Client: My target is 7,8-dihydroneopterin aldolase from a Bacteroidales bacterium, and I have an 83-residue minibinder.

Target sequence: MKSKIILSGMEFYAFHGCYNEEKEIGTRFKVDVVLRGDFEKAAKRDDLSQTVNYQSVYNDIKQIMSKSANIIESVAYQIIKTLKDKYPLVEKVEVTVYKLNPSLGGKTAWVAVELKS

Starting design: SMVINEIERVIQKIKRIAKETGDTSLGQVQKGLQKQLLKLRAGEDVKRIKYIRQKNLELASKMPFSAEAKRALAELDKLVAQL

Co-folded model of the target and the binder:
Amino acid sequence: MKSKIILSGMEFYAFHGCYNEEKEIGTRFKVDVVLRGDFEKAAKRDDLSQTVNYQSVYNDIKQIMSKSANIIESVAYQIIKTLKDKYPLVEKVEVTVYKLNPSLGGKTAWVAVELKS
Amino acid sequence: SMVINEIERVIQKIKRIAKETGDTSLGQVQKGLQKQLLKLRAGEDVKRIKYIRQKNLELASKMPFSAEAKRALAELDKLVAQL
Repeated sequence: MKSKIILSGMEFYAFHGCYNEEKEIGTRFKVDVVLRGDFEKAAKRDDLSQTVNYQSVYNDIKQIMSKSANIIESVAYQIIKTLKDKYPLVEKVEVTVYKLNPSLGGKTAWVAVELKS
Repeated sequence: SMVINEIERVIQKIKRIAKETGDTSLGQVQKGLQKQLLKLRAGEDVKRIKYIRQKNLELASKMPFSAEAKRALAELDKLVAQL
């Protein structure tokens, strides 16, 4: 059975960026994660041990977001690597990291990086 | 100064709220505030510190923080305006 676990719209305040001002002021970020796998056993057995604990996943992302990085591509990569390494039931991870209201010289709602494993 | 001491007290209140709620984004805001307070006490340019604090607080106000956290951030904004 094809299935996915979705963590959508996770908001963080963080200091990702390569300029000193970005590291001093910080800004708002949003993260979307999709975890693809087969969770049929968990569904049939009502068994938490046969699925992925999304609270644990959120906590992992929260910790990654709390450590300043120079580029959001690196943040997205670290999220994918961590989730694939820690959760063997997860076959594929899709991550989108958004920097909200980026300073691009005009009014832009966000810039984002999407990585898929 | 009395304003700086009041700023420190509010920053510590924000730290307690972040710890009690487990809100790491609020914790990140608090760490940035504490860093700017240390620069202010060391005699660095007040105008630059006010700008950084004002921008940080403006962005933080858009986060889905608790009402208690938002009140503390608003209190801090008023104090920083007195610098």

How does the binder sit?

Consultant: Every structure and binding verdict here comes from calculation, not experiment. The binder's second and third helices lie across a target strand carrying E11, F12 and Y13 and the neighboring stretch from E24 to R28. Binder S25, V29, L59 and M63 gather around target Y13, while binder K39 and R48 form salt bridges with target E24. At one edge, binder G22, T24 and Q28 meet the target helix bearing K62 and S66.

Client: Taking the binder's mutants in turn, what does Y51W/N56Q/L59Y do?

Consultant: All are on the third helix. Y51 grazes target E21, N56 hydrogen-bonds to target Y13 and the I25 backbone, and L59 rests on target Y13 and T27. The mutant is a better predicted binder and becomes the running best. W51 packs against target E21 and I25, Q56 touches I25 and bonds to the E24 backbone, and Y59 extends its reach to I25 and N101. The larger rings probably cover more surface, though no single mutation can take the credit.

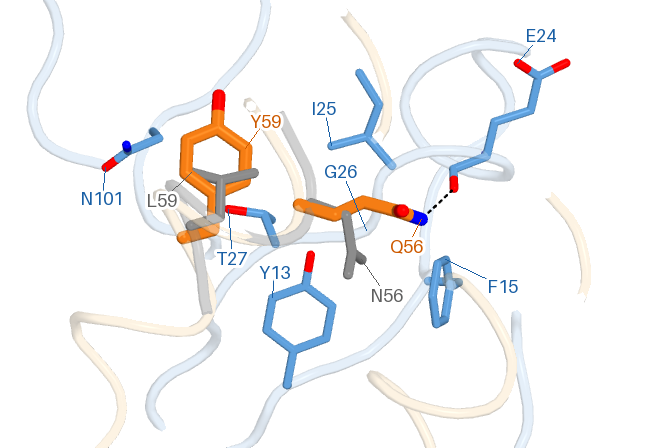
L59Y and N56Q near target Y13, E24, I25, T27 and N101, with old side chains gray, new ones orange and target residues blue. Dashes in these pictures mark polar contacts in a single prediction; a bond that most other predictions lack is treated as absent in the text.

Client: What about Q28E/P64V?

Consultant: Q28, on the second helix, hydrogen-bonds to the backbone of target S66, and loop residue P64 brushes target E11. Predicted binding is weaker, so the running best stands. No reliable pose emerges. Glutamate lacks glutamine's hydrogen-bond donor and valine lacks proline's rigidity, so either might matter.

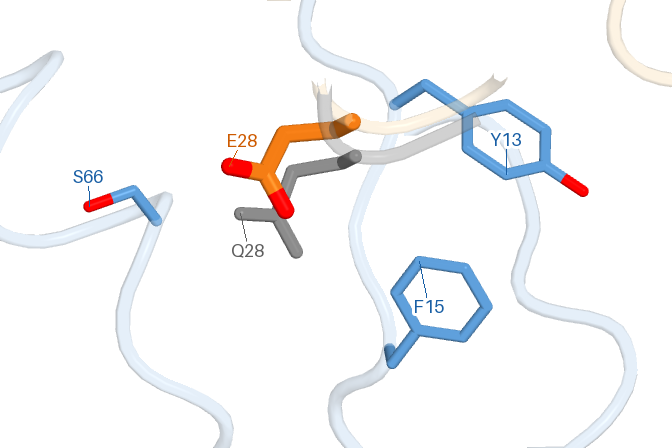
Q28E beside target Y13, F15 and S66.

Client: And Q36K/Y59W?

Consultant: Q36, on the second helix, just reaches target E24, while Y59 lies against target Y13, I25, T27 and N101. The calculation disfavors this pair, and it is dropped. K36 hardly engages E24. W59 adds target G26, but Q56 moves its backbone bond from target E24 to I25, and W51 leaves target E21. The bulkier ring may displace its neighbors.

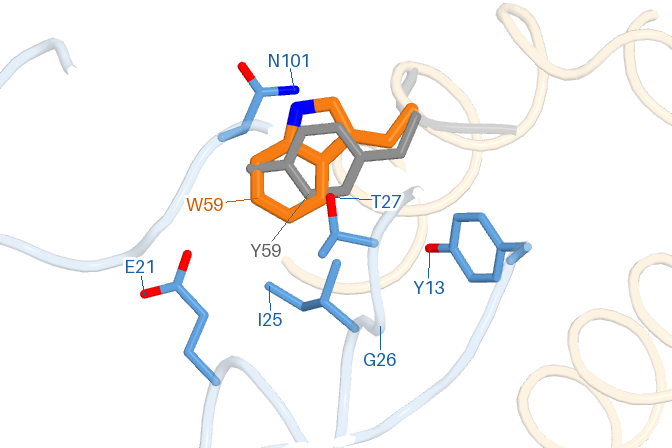
Y59W among target Y13, I25, G26, T27 and N101.

Client: How does T24E/W51K fare?

Consultant: T24, early in the second helix, leans on target K62, and W51 covers target E21 and I25. This mutant is predicted to bind worse and is set aside. The new glutamate touches K62 without forming a salt bridge, K51 finds no lasting partner, and binder S25 loses target F12. Giving up the ring over hydrophobic I25 is a plausible cost.

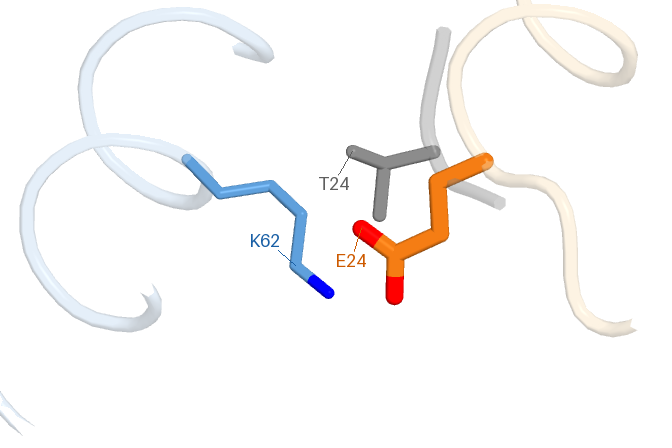
T24E next to target K62.

Client: What happens with K35Q/K55R?

Consultant: K35, on the second helix, has no stable contact with the target, and K55, on the third, packs against target I25. Predicted binding is essentially unchanged, so the running best stays. Q35 is also out of contact, and R55 still lies on I25, presumably because arginine offers a similar hydrocarbon stem.

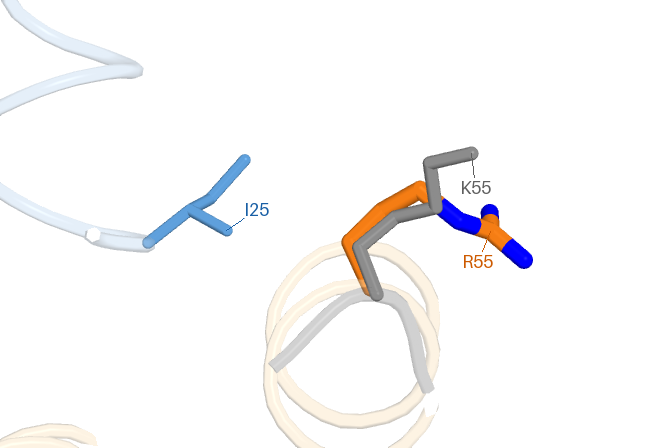
K55R alongside target I25.

Client: Where does Q36R/M63I lead?

Consultant: Q36 skims target E24, and M63, in the loop after the third helix, nestles among target E11, F12, Y13 and R28. The result is a much poorer predicted binder and is discarded. The model cannot place it with confidence. Branched isoleucine may fit badly where flexible methionine lies, but the arginine could also contribute.

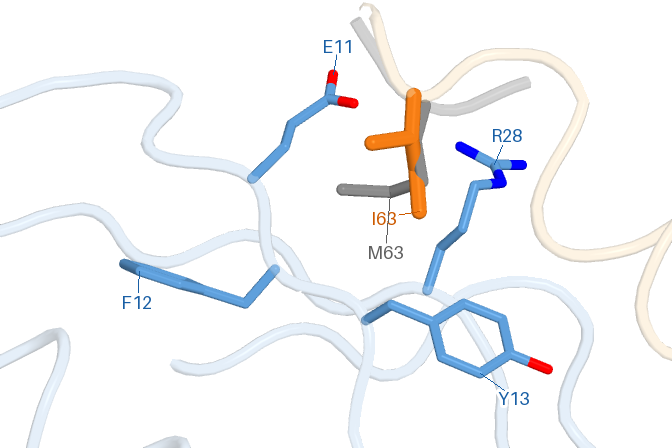
M63I with target E11, F12, Y13 and R28.

Client: What of Q56N/Y59F?

Consultant: Q56 bonds to the target's E24 backbone and touches I25, while Y59 spans target Y13, I25, T27 and N101. The calculation disfavors the mutant, so Q56 and Y59 remain. Its pose is uncertain, leaving no contacts to interpret. Glutamine's extra length, tyrosine's hydroxyl or both may be useful here.

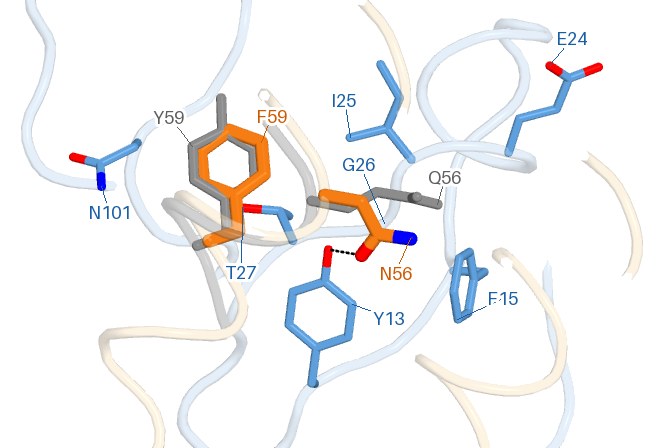
Y59F and Q56N near target Y13, E24, I25, T27 and N101.

Client: And Q28N/I52V?

Consultant: Q28 bonds to the backbone of target S66, and I52, on the third helix, rests against target I25. Predicted binding is stronger, and this becomes the running best. N28 hydrogen-bonds to the target's Y13 backbone and packs on Y13 and F15. V52 now touches target E24, binder T24 picks up target S66, and W51 loses target E21. The shorter amide seems well suited to the strand's backbone, although valine may share the gain.

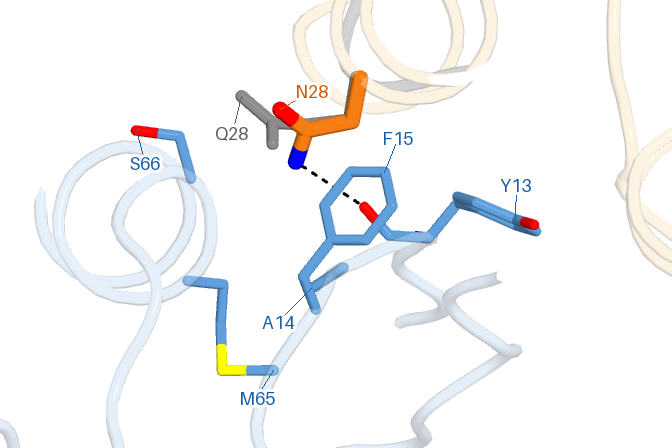
Q28N amid target Y13, F15 and S66.

Client: How about S25Y/R48Y?

Consultant: S25, on the second helix, sits against target F12 and Y13 and bonds to the Y13 backbone. R48, on the third, forms a salt bridge with target E24. The mutant is predicted to bind far worse and is not kept. It has no dependable pose. A ring probably crowds serine's small space, and tyrosine cannot supply arginine's charge.

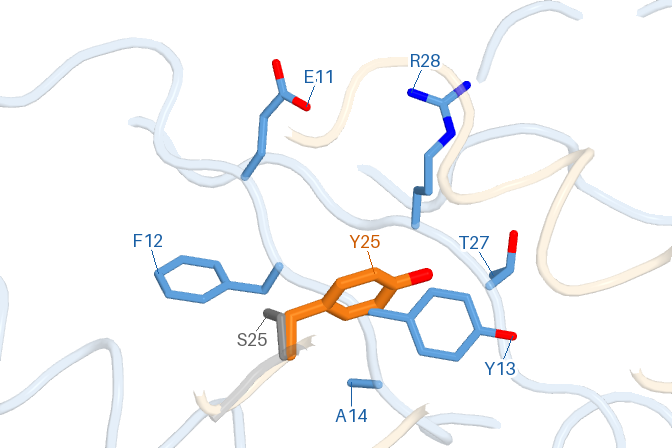
S25Y, laid onto the earlier design's pose, near target F12 and Y13.

Client: What does G22A/N28E give?

Consultant: Loop residue G22 makes a backbone hydrogen bond to target K62, and N28 engages target Y13 and F15. It gives a poorer predicted binder, so the running best holds. A22 only brushes K62, while E28 leaves the strand for target S66, which binder T24 loses. Both hydrogen bonds disappear, perhaps because alanine restricts the turn and glutamate cannot donate to a backbone carbonyl.

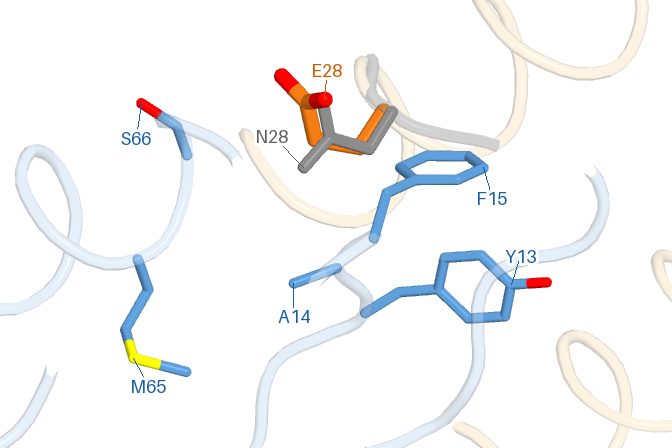
N28E near target Y13, F15 and S66.

Client: What about V3L/R53M?

Consultant: V3 is on the first helix and R53 on the third, and neither keeps a contact with the target. The calculation strongly favors this mutant, making it the running best. L3 and M53 stay out of contact too, so the interface contacts do not explain the gain. Better packing within the binder is one guess.

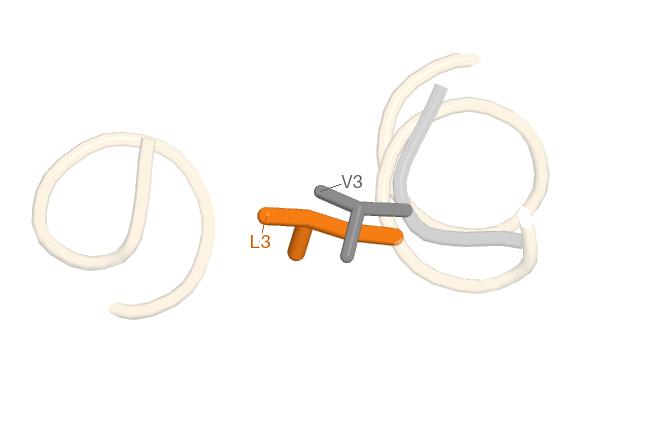
V3L, with no target residue close enough to be drawn.

Client: And Q36K/V52D/P64K?

Consultant: In the running best, Q36 hydrogen-bonds to target E24, V52 packs against that same glutamate, and P64 touches target E11. Predicted binding is weaker, and the mutations are left behind. K36 bonds to the E24 backbone, D52 shifts to target I25, and K64 has no steady partner. Binder R48 and Q56 lose their bonds to E24, suggesting that an aspartate unsettles the network around this acidic residue.

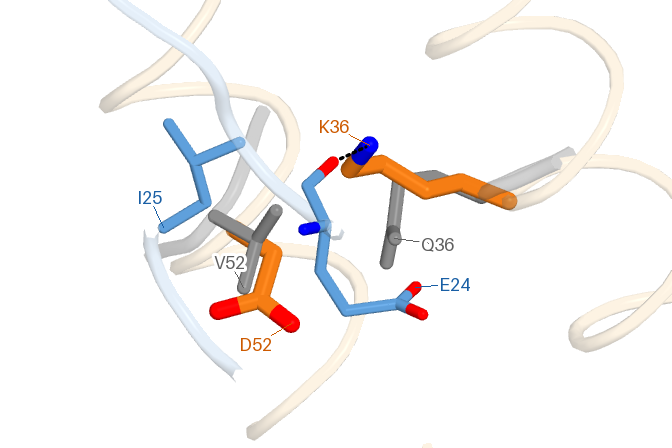
V52D and Q36K by target E24 and I25.

Client: How does R48S/M63L compare?

Consultant: R48 pairs with target E24, and M63 contacts target E11, F12, Y13 and R28. This one is predicted to bind worse, leaving the running best in place. S48 loses touch with the target and L63 gives up E11, though binder V52 gains target I25. The missing salt bridge and leucine's shorter reach are both likely costs.

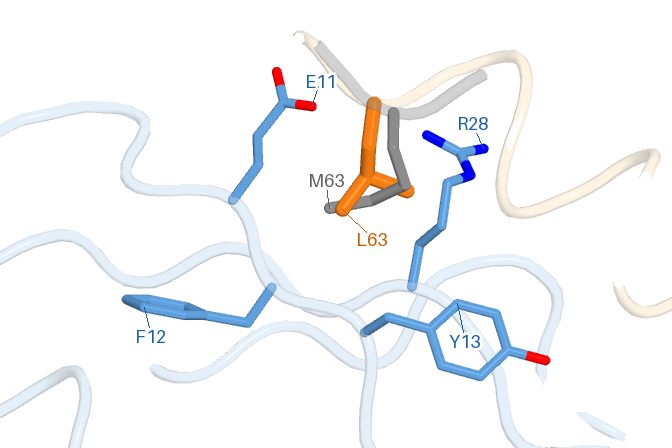
M63L against target E11, F12, Y13 and R28.

Client: What comes of R48F/Y59W/A60M?

Consultant: Along the third helix, R48 holds target E24, Y59 covers target Y13, I25, T27 and N101, and A60 grazes Y13. The calculation strongly disfavors the combination, and it goes no further. No trustworthy pose is found. Losing the charge while adding bulk beside Y13 could account for that.

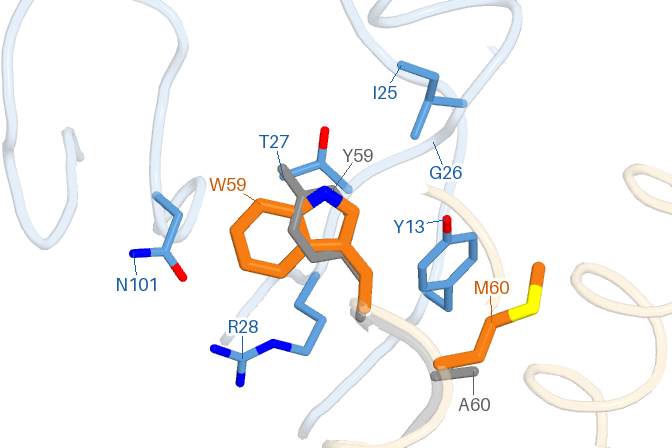
Y59W and A60M near target Y13, I25, T27 and N101.

Client: And V29A/Q36F/P64K?

Consultant: V29, on the second helix, packs against target Y13, Q36 bonds to target E24, and P64 meets target E11. Predicted binding is much weaker, so none is adopted. A29 still touches Y13, F36 lies against E24 with no hydrogen bond, and K64 scarcely reaches E11. Binder K39 and V52 both lose E24, so the nonpolar ring may be obstructing that glutamate's partners.

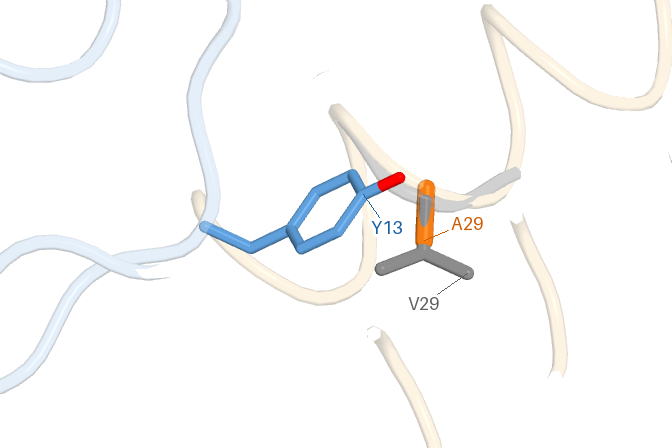
V29A facing target Y13.

Client: What does Q56S/M63F do?

Consultant: Q56 bonds to the target's E24 backbone and rests on I25, while M63 lies among target E11, F12, Y13 and R28. The mutant is a far poorer predicted binder and is passed over. S56 bonds to the I25 backbone instead, and F63 keeps methionine's partners. Elsewhere, binder S25 loses target F12, N28 stops packing on Y13, and Q36 loses its bond to E24. A rigid ring or the shorter serine may shift how the helices sit.

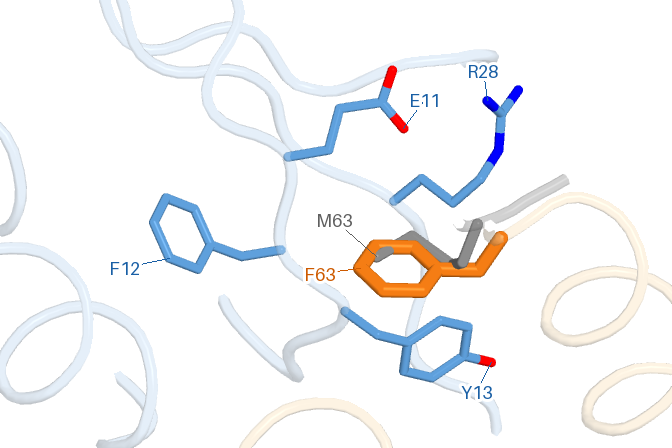
M63F among target E11, F12, Y13 and R28.

Client: How about R48K/M63A?

Consultant: R48 makes its salt bridge with target E24, and M63 spans target E11, F12, Y13 and R28. This pair is predicted to bind much worse and is not retained. K48 only skims E24, A63 keeps just a faint contact with R28, and binder T24 loses target S66. Positive charge alone seems insufficient at 48, and alanine probably leaves a gap.

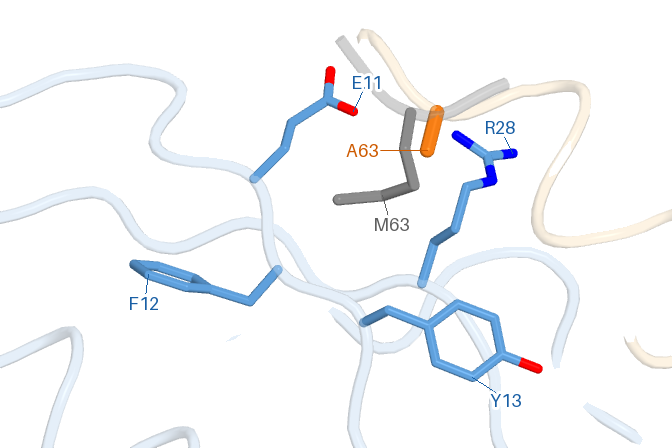
M63A near target E11, F12, Y13 and R28.

Client: And S25V/K39H?

Consultant: S25 touches target F12 and bonds to the Y13 backbone, while K39, on the second helix, forms a salt bridge with target E24. The calculation heavily disfavors the mutant, and the running best is unchanged. V25 packs on F12 and Y13 but lacks the hydrogen bond, and H39 hardly reaches E24. Binder G22 and T24 also come away from the target's K62 helix. Valine has no hydroxyl and histidine is short and mostly neutral, which plausibly removes both anchors.

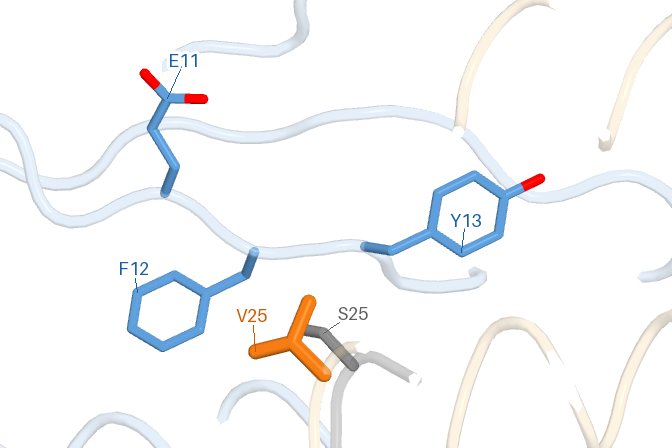
S25V beside target E11, F12 and Y13.

Client: Which design comes out best overall?

Consultant: The one carrying V3L/Q28N/Y51W/I52V/R53M/N56Q/L59Y. It is a far better predicted binder than the start, with a confidently modelled interface.

Its sequence is: SMLINEIERVIQKIKRIAKETGDTSLGNVQKGLQKQLLKLRAGEDVKRIKWVMQKQLEYASKMPFSAEAKRALAELDKLVAQL

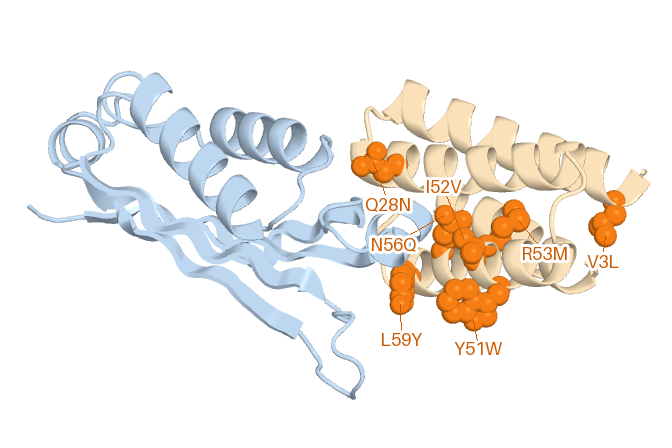
The whole final complex, with the target pale blue, the binder pale orange and side chains that differ from the start as orange spheres.

Client: So what does this target want from a binder?

Consultant: Mutations always come in groups here, so each preference is an inference. Around target F12 and Y13, the predictions favor a small serine at binder position 25 and asparagine at 28, both bonding to the Y13 backbone, with valine at 29 and flexible methionine at 63. Over target I25, they favor tryptophan at 51 and tyrosine at 59, with lysine or arginine at 55.

For target E24, they favor salt bridges from binder K39 and R48, hydrogen bonds from Q36 and Q56, and a small nonpolar V52. Binder G22 and T24 hold the edge at target K62, and P64 meets target E11. Away from the interface, L3 and M53 are favored together.

The predictions advise against acidic residues at binder positions 28 and 52, larger side chains at 25, tryptophan at 59, replacing M63, and anything that strips target E24 of its charged and hydrogen-bonding partners.